# Mutating a nanobody against a CXXX repeat peptide modification system protein

The target was a CXXX repeat peptide modification system protein from Ruminiclostridium herbifermentans, possibly a single domain of it: MKEFIGKVTEEEKNEMLNLHKKKMGLEELPSRLDSIGLSDITKNIVLEKIILESQKVKADVQAWWNRMFEKYNWKKEEGKACHINFETREIFFD

The starting nanobody, numbered sequentially rather than by an antibody scheme, was: QVQLQESGGGLVQAGGSLRLSCAASGNIFRLNDMGWYRQAPGKEREFVAGITYDGSTDYADSVKGRFTISRDNAKNTVYLQMNSLKPEDTAVYYCAVISGYLGGGIYFVDYWGQGTQVTVSS

Backbone model:
């Protein structure tokens, strides 16, 4: 059952939404590589770059969550998943 | 975008074993950290096991030594091998895409699966 924690500003929500969109875009790229008919060597080089960019986005997502928990002084609860509703800007534990 | 489909749940006697599978759609599996959570009746959902995109694992204390998480990037599938099952392991098990780690055992989840029921009879 979801536990409401708090709410972020529109600007803060947009920051995470942009990171989410970048993540989704990177997630679609491997299938596009498969459809283009590149050599195996070229595919592996591009895939390595996609993985590196994905890890940069994950770091930015991590940093965003750290900033929100610090700014709003939300209580950390071990073993629970945390997520945002982009429509309402609300933050929940599951 | 990402859809997660769990399978392998069922009824098993205490001391038995089950293997859960979670297939991810969208050709993005190898980019993501994955995890398993569970929710028993009347309880809050809790972390069970996690595996990073490059294979490092983490486990809740209650399952260490009995459960093993693994991944097969060629099949876009994460597995949870559950051995020495106990009645307290009875729960709905959820596959998850993990987007981050706050510290203190808190993981941020992007996507949840639909869940698969595991029932361990005594």
């Amino acid at each position: 059952m979801k536990e409401f924690i708090g709410k972020v500003t529109e600007e803060e929500k947009n920051e995470m939404l942009n990171l989410h969109k970048k993540k989704m875009g990177l997630e679609e790229l491997p299938s596009r590589l498969d459809s283009i008919g590149l050599s195996d060597i070229t595919k592996n080089i591009v895939l390595e770059k996609i993985i590196l960019e994905s890890q940069k986005v994950k770091a930015d997502v991590q940093a965003w969550w750290n900033r929100m928990f610090e700014k709003y002084n939300w209580k950390k609860e071990e073993g629970k998943a945390c997520h945002i509703n982009f429509e309402t800007r609300e933050i929940f534990f599951d | 975008q990402v859809q997660l489909q769990e399978s392998g749940g069922g009824l098993v006697q205490a001391g038995g074993s089950l293997r859960l599978s979670c297939a991810a759609s969208g050709n993005i599996f190898r980019l993501n950290d994955m995890g398993w959570y569970r929710q028993a009746p009347g309880k809050e959902r809790e972390f069970v096991a996690g595996i990073t995109y490059d294979g490092s694992t983490d486990y809740a204390d209650s399952v260490k030594g009995r459960f093993t998480i693994s991944r097969d990037n060629a099949k876009n599938t994460v597995y949870l091998q559950m051995n020495s099952l106990k009645p307290e392991d009875t729960a709905v098990y959820y596959c998850a895409v993990i987007s981050g780690y706050l510290g203190g055992g808190i993981y941020f989840v992007d996507y949840w699966g639909q869940g698969t029921q595991v029932t361990v009879s005594s």

Every structure and effect described here rests on a model's prediction of the interface, not on measurement.

## Round 1: I28R

The binder's I28, in CDR1, lay against the target's E27. Replacing it with arginine was predicted to be harmless but brought no advantage, so the starting design remained the parent. R28 reached the target's M24 and formed a salt bridge with E27. That pairing may have only just repaid the cost of ordering a long, well-solvated side chain.

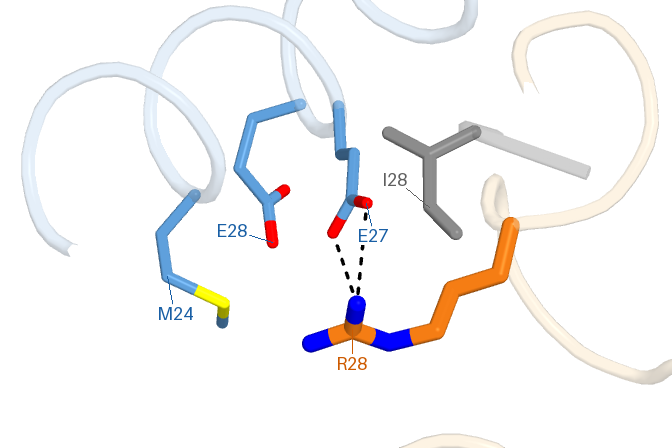
I28R beside the target's M24, E27 and E28, with the old side chain in gray, the new one in orange and target residues in blue. Each close-up shows one of several predicted models, with close polar atoms joined by dashes; the discussion ignores those that don't recur across predictions.

## Round 2: L31E

L31, also in CDR1, rested on the target's E27, I50 and I51 and made a backbone hydrogen bond to K58. With glutamate there, predicted affinity was essentially unchanged, and the parent was kept. E31 lay against the target's I51 and S54. The binder's Y53 and L102 lost some packing, while its Y107 and V109 gained main-chain bonds to the target's C82, so losses and gains may have cancelled.

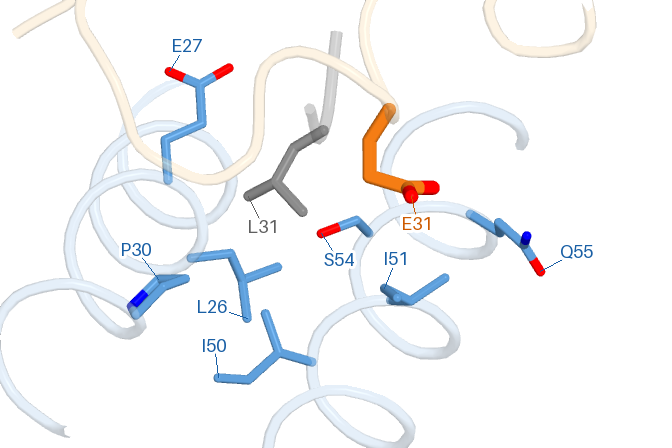
L31E with the target's E27, I50, I51 and S54.

## Round 3: I106E/Y107W

In CDR3, I106 leaned on the target's K76, E77 and E78, while Y107 only brushed K80, A81 and C82. The double mutant scored below the parent and was dropped. It could not be placed reliably on the target. A carboxylate beside the target's E77 and E78 would plausibly be repelled, but the bulk of W107 could also have been responsible.

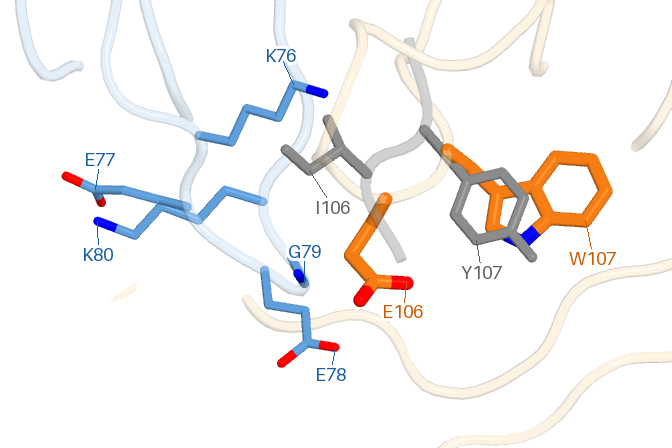
I106E/Y107W laid onto the parent's pose, with the target's K76 to K80.

## Round 4: G105N

G105 of CDR3 made only glancing contact with the target's E78 and G79. Asparagine was predicted to be helpful, and this variant became the parent. N105 formed a main-chain hydrogen bond with the target's G79. The binder's Y107 made a similar bond to C82, and its framework R45 gained a salt bridge with the target's D94. Since the new bond at 105 used the backbone, replacing a flexible glycine probably helped by settling the loop along the target's edge.

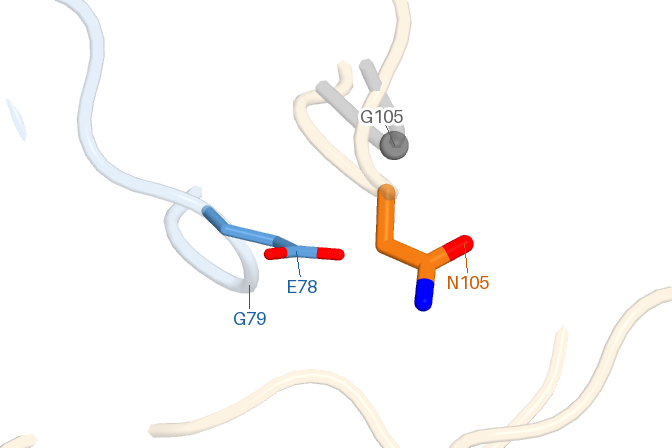
G105N next to the target's E78 and G79.

## Round 5: I28M/I106R/Y107F

The binder's I28 touched the target's E27, I106 lay along K76 to E78, and Y107 was bonded through its main chain to C82. Mutating all three gave a poorer predicted binder, which was set aside. No dependable pose emerged, and no single mutation could be blamed. Both charges had now been tried at 106 without success, though each time alongside a change at 107.

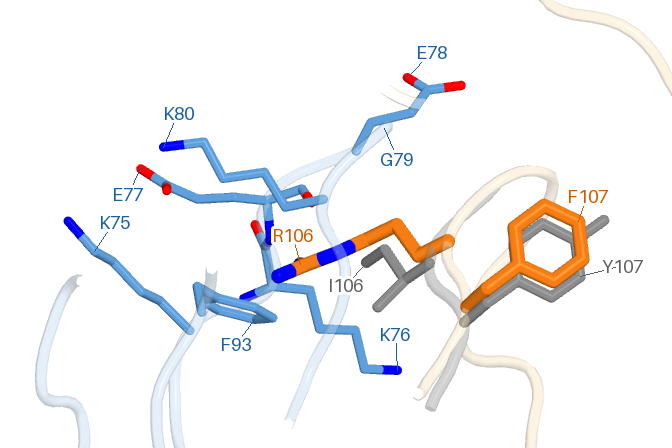
I106R/Y107F laid onto the parent's pose, with the target's K75 to K80 and F93.

## Round 6: F108W

F108 of CDR3 nestled among the target's W65, F69 and C82. Predicted affinity decreased with tryptophan, so phenylalanine stayed. W108 kept W65 and C82 but lost F69, and the binder's N32, Y37 and E44 each lost a contact. The larger ring probably fitted this hydrophobic site less well and shifted the binder.

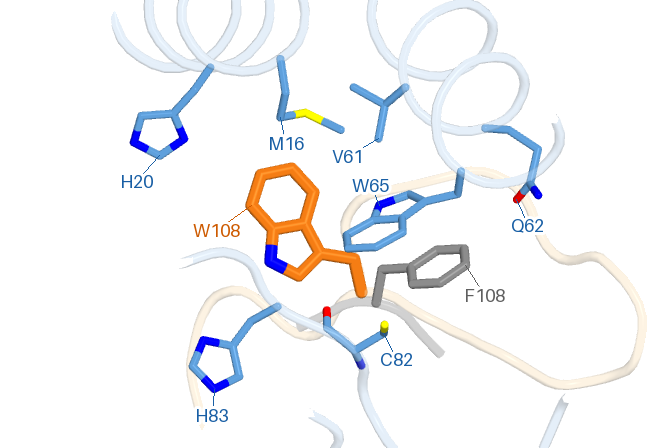
F108W among the target's V61, Q62, W65, C82 and H83.

## Round 7: R30G/S99P

R30 in CDR1 grazed the target's L47, and S99 in CDR3 sat loosely near K23, K58, V61 and W65. The variant scored far below the parent and was discarded. It had no reliable pose, and the faint original contacts did not explain so large a drop. Glycine loosens a backbone and proline restricts it, so either could have altered a loop's shape.

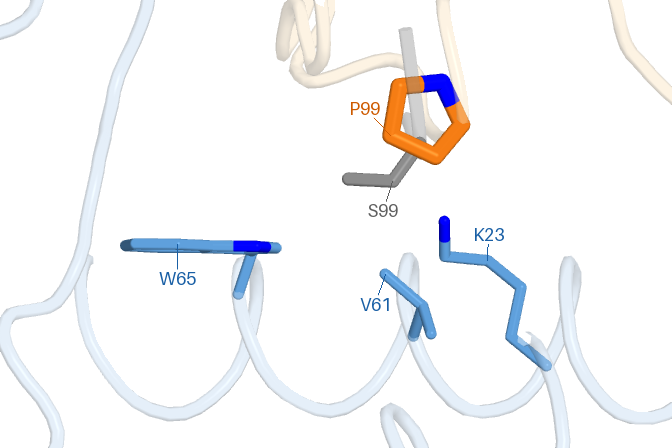
S99P with the target's K23, V61 and W65.

## Round 8: G100P

The binder's G100 lay just within reach of the target's Q62. Proline here was predicted to be harmful and was not kept. P100 did make a backbone hydrogen bond to Q62, but the binder's N32 lost its bond to the target's K23, and framework residues Y37 and E44 lost their packing against A81 and K80. Stiffening CDR3 here may have bought a local bond at the expense of the overall fit.

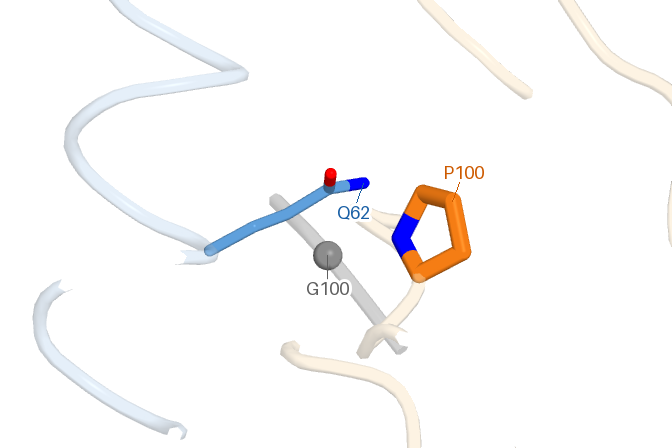
G100P beside the target's Q62.

## Round 9: N27D/Y111F

N27 in CDR1 lightly touched the target's P30 and S31, and Y111 in CDR3 was marginally in contact with H20. Predicted affinity increased, and both mutations passed into the new parent. D27 settled against P30 and hydrogen-bonded to S31, including its backbone, whereas F111 stayed as distant from H20 as the tyrosine had been. Aspartate is a strong hydrogen-bond acceptor and seemed the likelier contributor, but the two were not tested apart.

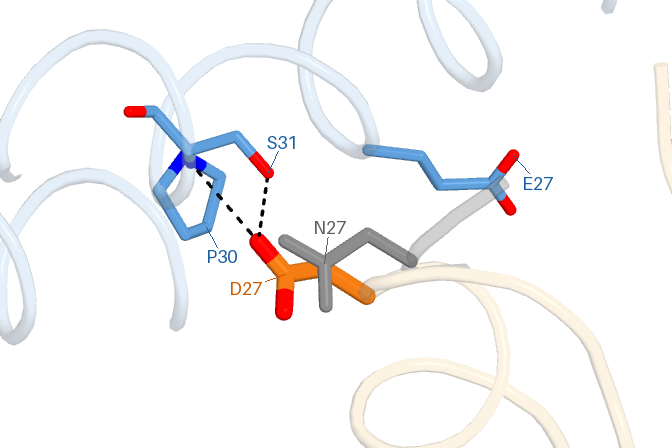
N27D with the target's E27, P30 and S31.

## Round 10: F111R

The newly introduced F111 had only its faint contact with the target's H20. Arginine in its place scored above the parent and was carried forward. R111 formed a salt bridge with the target's E27, although it also came close to the like-charged K23. The binder's D27 and Y53 each gave up a hydrogen bond. The long reach of arginine apparently put an underused position to work, with the attraction outweighing the repulsion.

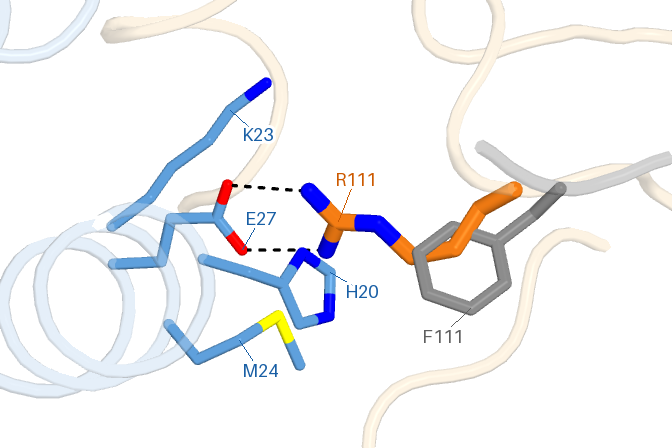
F111R with the target's H20, K23, M24 and E27.

## Round 11: I106T

In the parent, I106 lay against the target's K76, E77, E78 and F93. The threonine variant was a better predicted binder and took over as parent. T106 kept the contact with F93 and hydrogen-bonded to the backbone of E77 and G79, while the binder's L102 also reached F93. Threonine is branched like isoleucine but shorter and carries a hydroxyl, which probably suited a site combining exposed main chain with an aromatic ring.

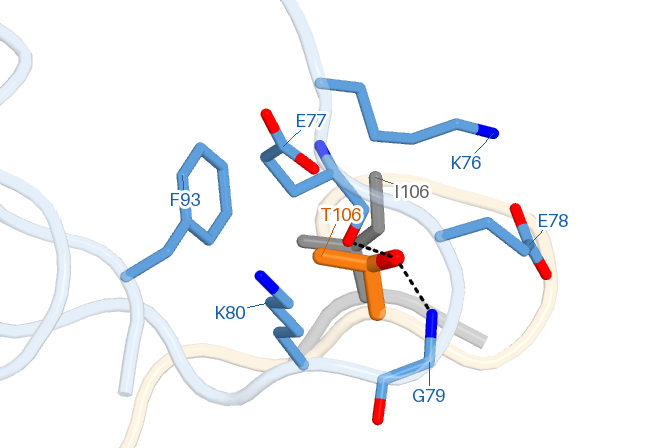
I106T with the target's K76 to K80 and F93.

## Round 12: Y53W/T106V

Y53 in CDR2 rested on the target's Q55, and T106 held the backbone of E77 and G79 while touching F93. Predicted affinity was lower for the double mutant, and the parent stood. W53 added contact with the target's I51, but V106 lost the hydrogen bonds and F93 and lay against E78 instead. Valine is nearly threonine's shape without the hydroxyl, so the result was consistent with that group mattering, although W53 may have shared the blame.

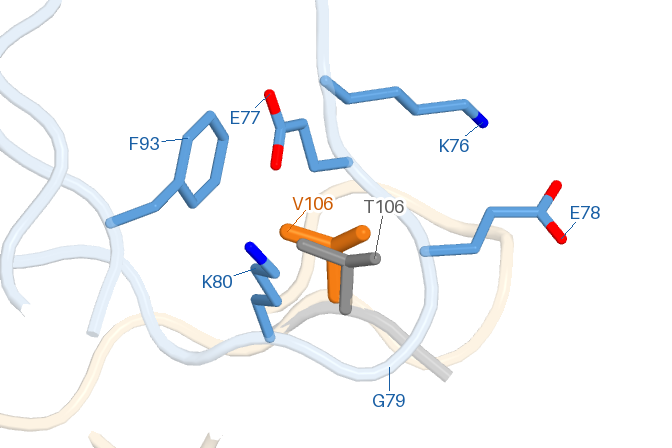
T106V with the target's K76 to K80 and F93.

## Round 13: R30I/D58N/G104L

The binder's R30 now lay against the target's I51, D58 in CDR2 had no persistent contact, and G104 in CDR3 skimmed E78. Together the three mutations were predicted to be helpful, and the variant became the parent. I30 met the target's L47, a natural hydrophobic partner, while N58 still made no lasting contact. L104 lay along the target's E77 and E78 and bonded to G79, main chain to main chain. The binder's Y37 also engaged K80. Better packing at 30 and 104 was a plausible cause, but no mutation was isolated.

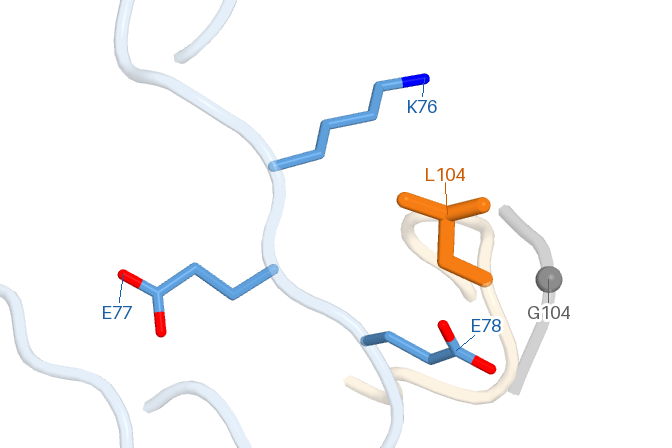
G104L beside the target's K76, E77 and E78.

## Round 14: D110N

D110 of CDR3 touched the target's H20 and formed a salt bridge with K23. Predicted affinity fell sharply with asparagine, and the mutation was rejected. The model no longer found a convincing pose. Because asparagine keeps aspartate's size while removing its charge, the salt bridge was very likely an anchor. The charge may also have made R111 tolerable so near the target's K23.

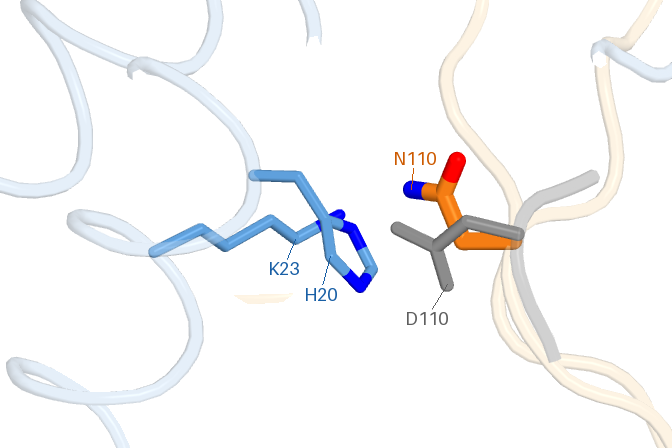
D110N laid onto the parent's pose, with the target's H20 and K23.

## Round 15: L31H/D110N

The binder's L31 sat among the target's E27, I50, I51 and S54, and D110 was paired with K23. This variant was a much poorer predicted binder and was not retained. Again there was no trustworthy pose. D110N alone had done as much, so the round said little about histidine at 31, except that it did not rescue the loss.

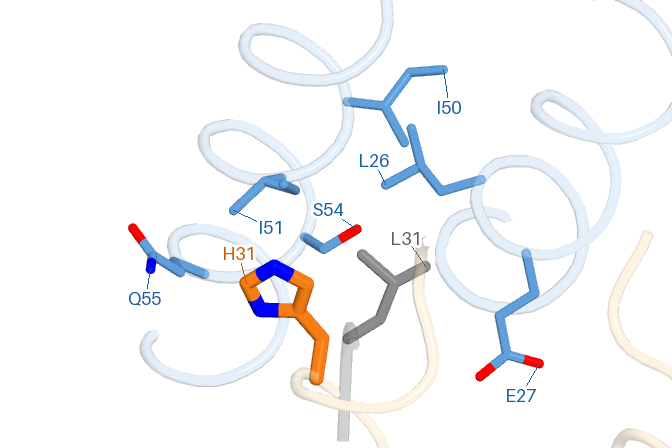
L31H with the target's E27, I50, I51 and S54.

## Round 16: L31Y/S99Y/R111K

L31 occupied the same site, S99 was loosely near the target's K23, K58, V61 and W65, and R111 touched M24 and paired with E27. The combination was predicted to be very harmful, leaving the parent in place. Y31 kept the target's I50 and I51, and Y99 pressed against K23, V57, K58 and V61. However, K111 made no lasting contact, the binder's N32 lost its bond to K23, and L102 lost the target's K76 and F93. The tyrosines may have displaced the loops, or lysine may have been unable to stand in for arginine.

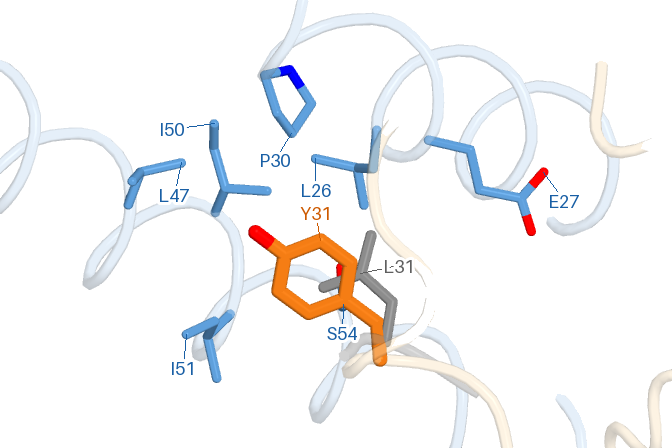
L31Y with the target's E27, L47, I50, I51 and S54.

## Round 17: Y53W/L104A/R111Y

Y53 lay on the target's Q55, L104 covered E77 and E78 and bonded to G79, and R111 touched M24 and paired with E27. Predicted affinity was far lower, and the variant was discarded. W53 only grazed the target's Q55 and K58. A104 kept E78 and the G79 bond but lost E77, and Y111 merely brushed H20 and M24. All three positions lost contact, so the damage may have been cumulative, though the missing salt bridge at 111 fitted the lesson of round 10.

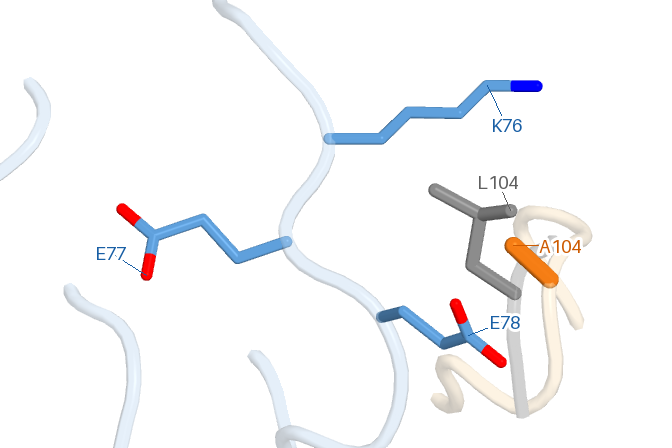
L104A beside the target's K76, E77 and E78.

## The resulting design

The best design came from round 13 and carried N27D/R30I/D58N/G104L/G105N/I106T/Y111R. It scored far above the starting nanobody, and its interface was modelled with confidence.

Its sequence was: QVQLQESGGGLVQAGGSLRLSCAASGDIFILNDMGWYRQAPGKEREFVAGITYDGSTNYADSVKGRFTISRDNAKNTVYLQMNSLKPEDTAVYYCAVISGYLGLNTYFVDRWGQGTQVTVSS

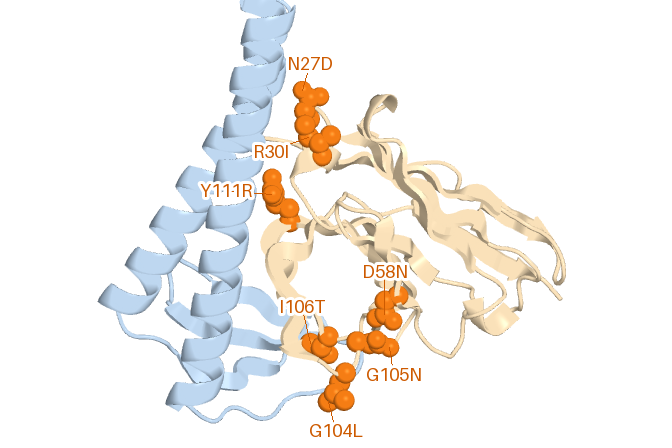
The whole final complex, with the target in pale blue, the binder in pale orange and side chains that differ from the start as orange spheres.

## What this target wants from a binder

The predictions favored complementary charges against the target's helix bearing K23 and E27. Aspartate at binder position 110, paired with K23, was the clearest requirement, and arginine at 111, paired with E27, outscored an aromatic residue.

They also favored a CDR3 running along the target's E77 to H83, with main-chain bonds from L104, Y107 and V109 and framework support from Y37, E44 and W112. Asparagine was preferred to glycine at 105, and the small, polar threonine to isoleucine at 106. Position 108 called for phenylalanine against the target's W65, F69 and C82.

In CDR1, the best design placed D27 at the target's S31, D33 at K58, and the aliphatic I30 and L31 on the L47, I50 and I51 patch. Support for D27 and I30, as for L104, came from combined mutations, and positions 28 and 31 each tolerated a charged replacement.

The predictions argued against neutralizing D110, enlarging F108 or putting proline at 100. Less certainly, since other mutations were present, they disfavored a charge or valine at 106, proline or tyrosine at 99, and tryptophan at 53.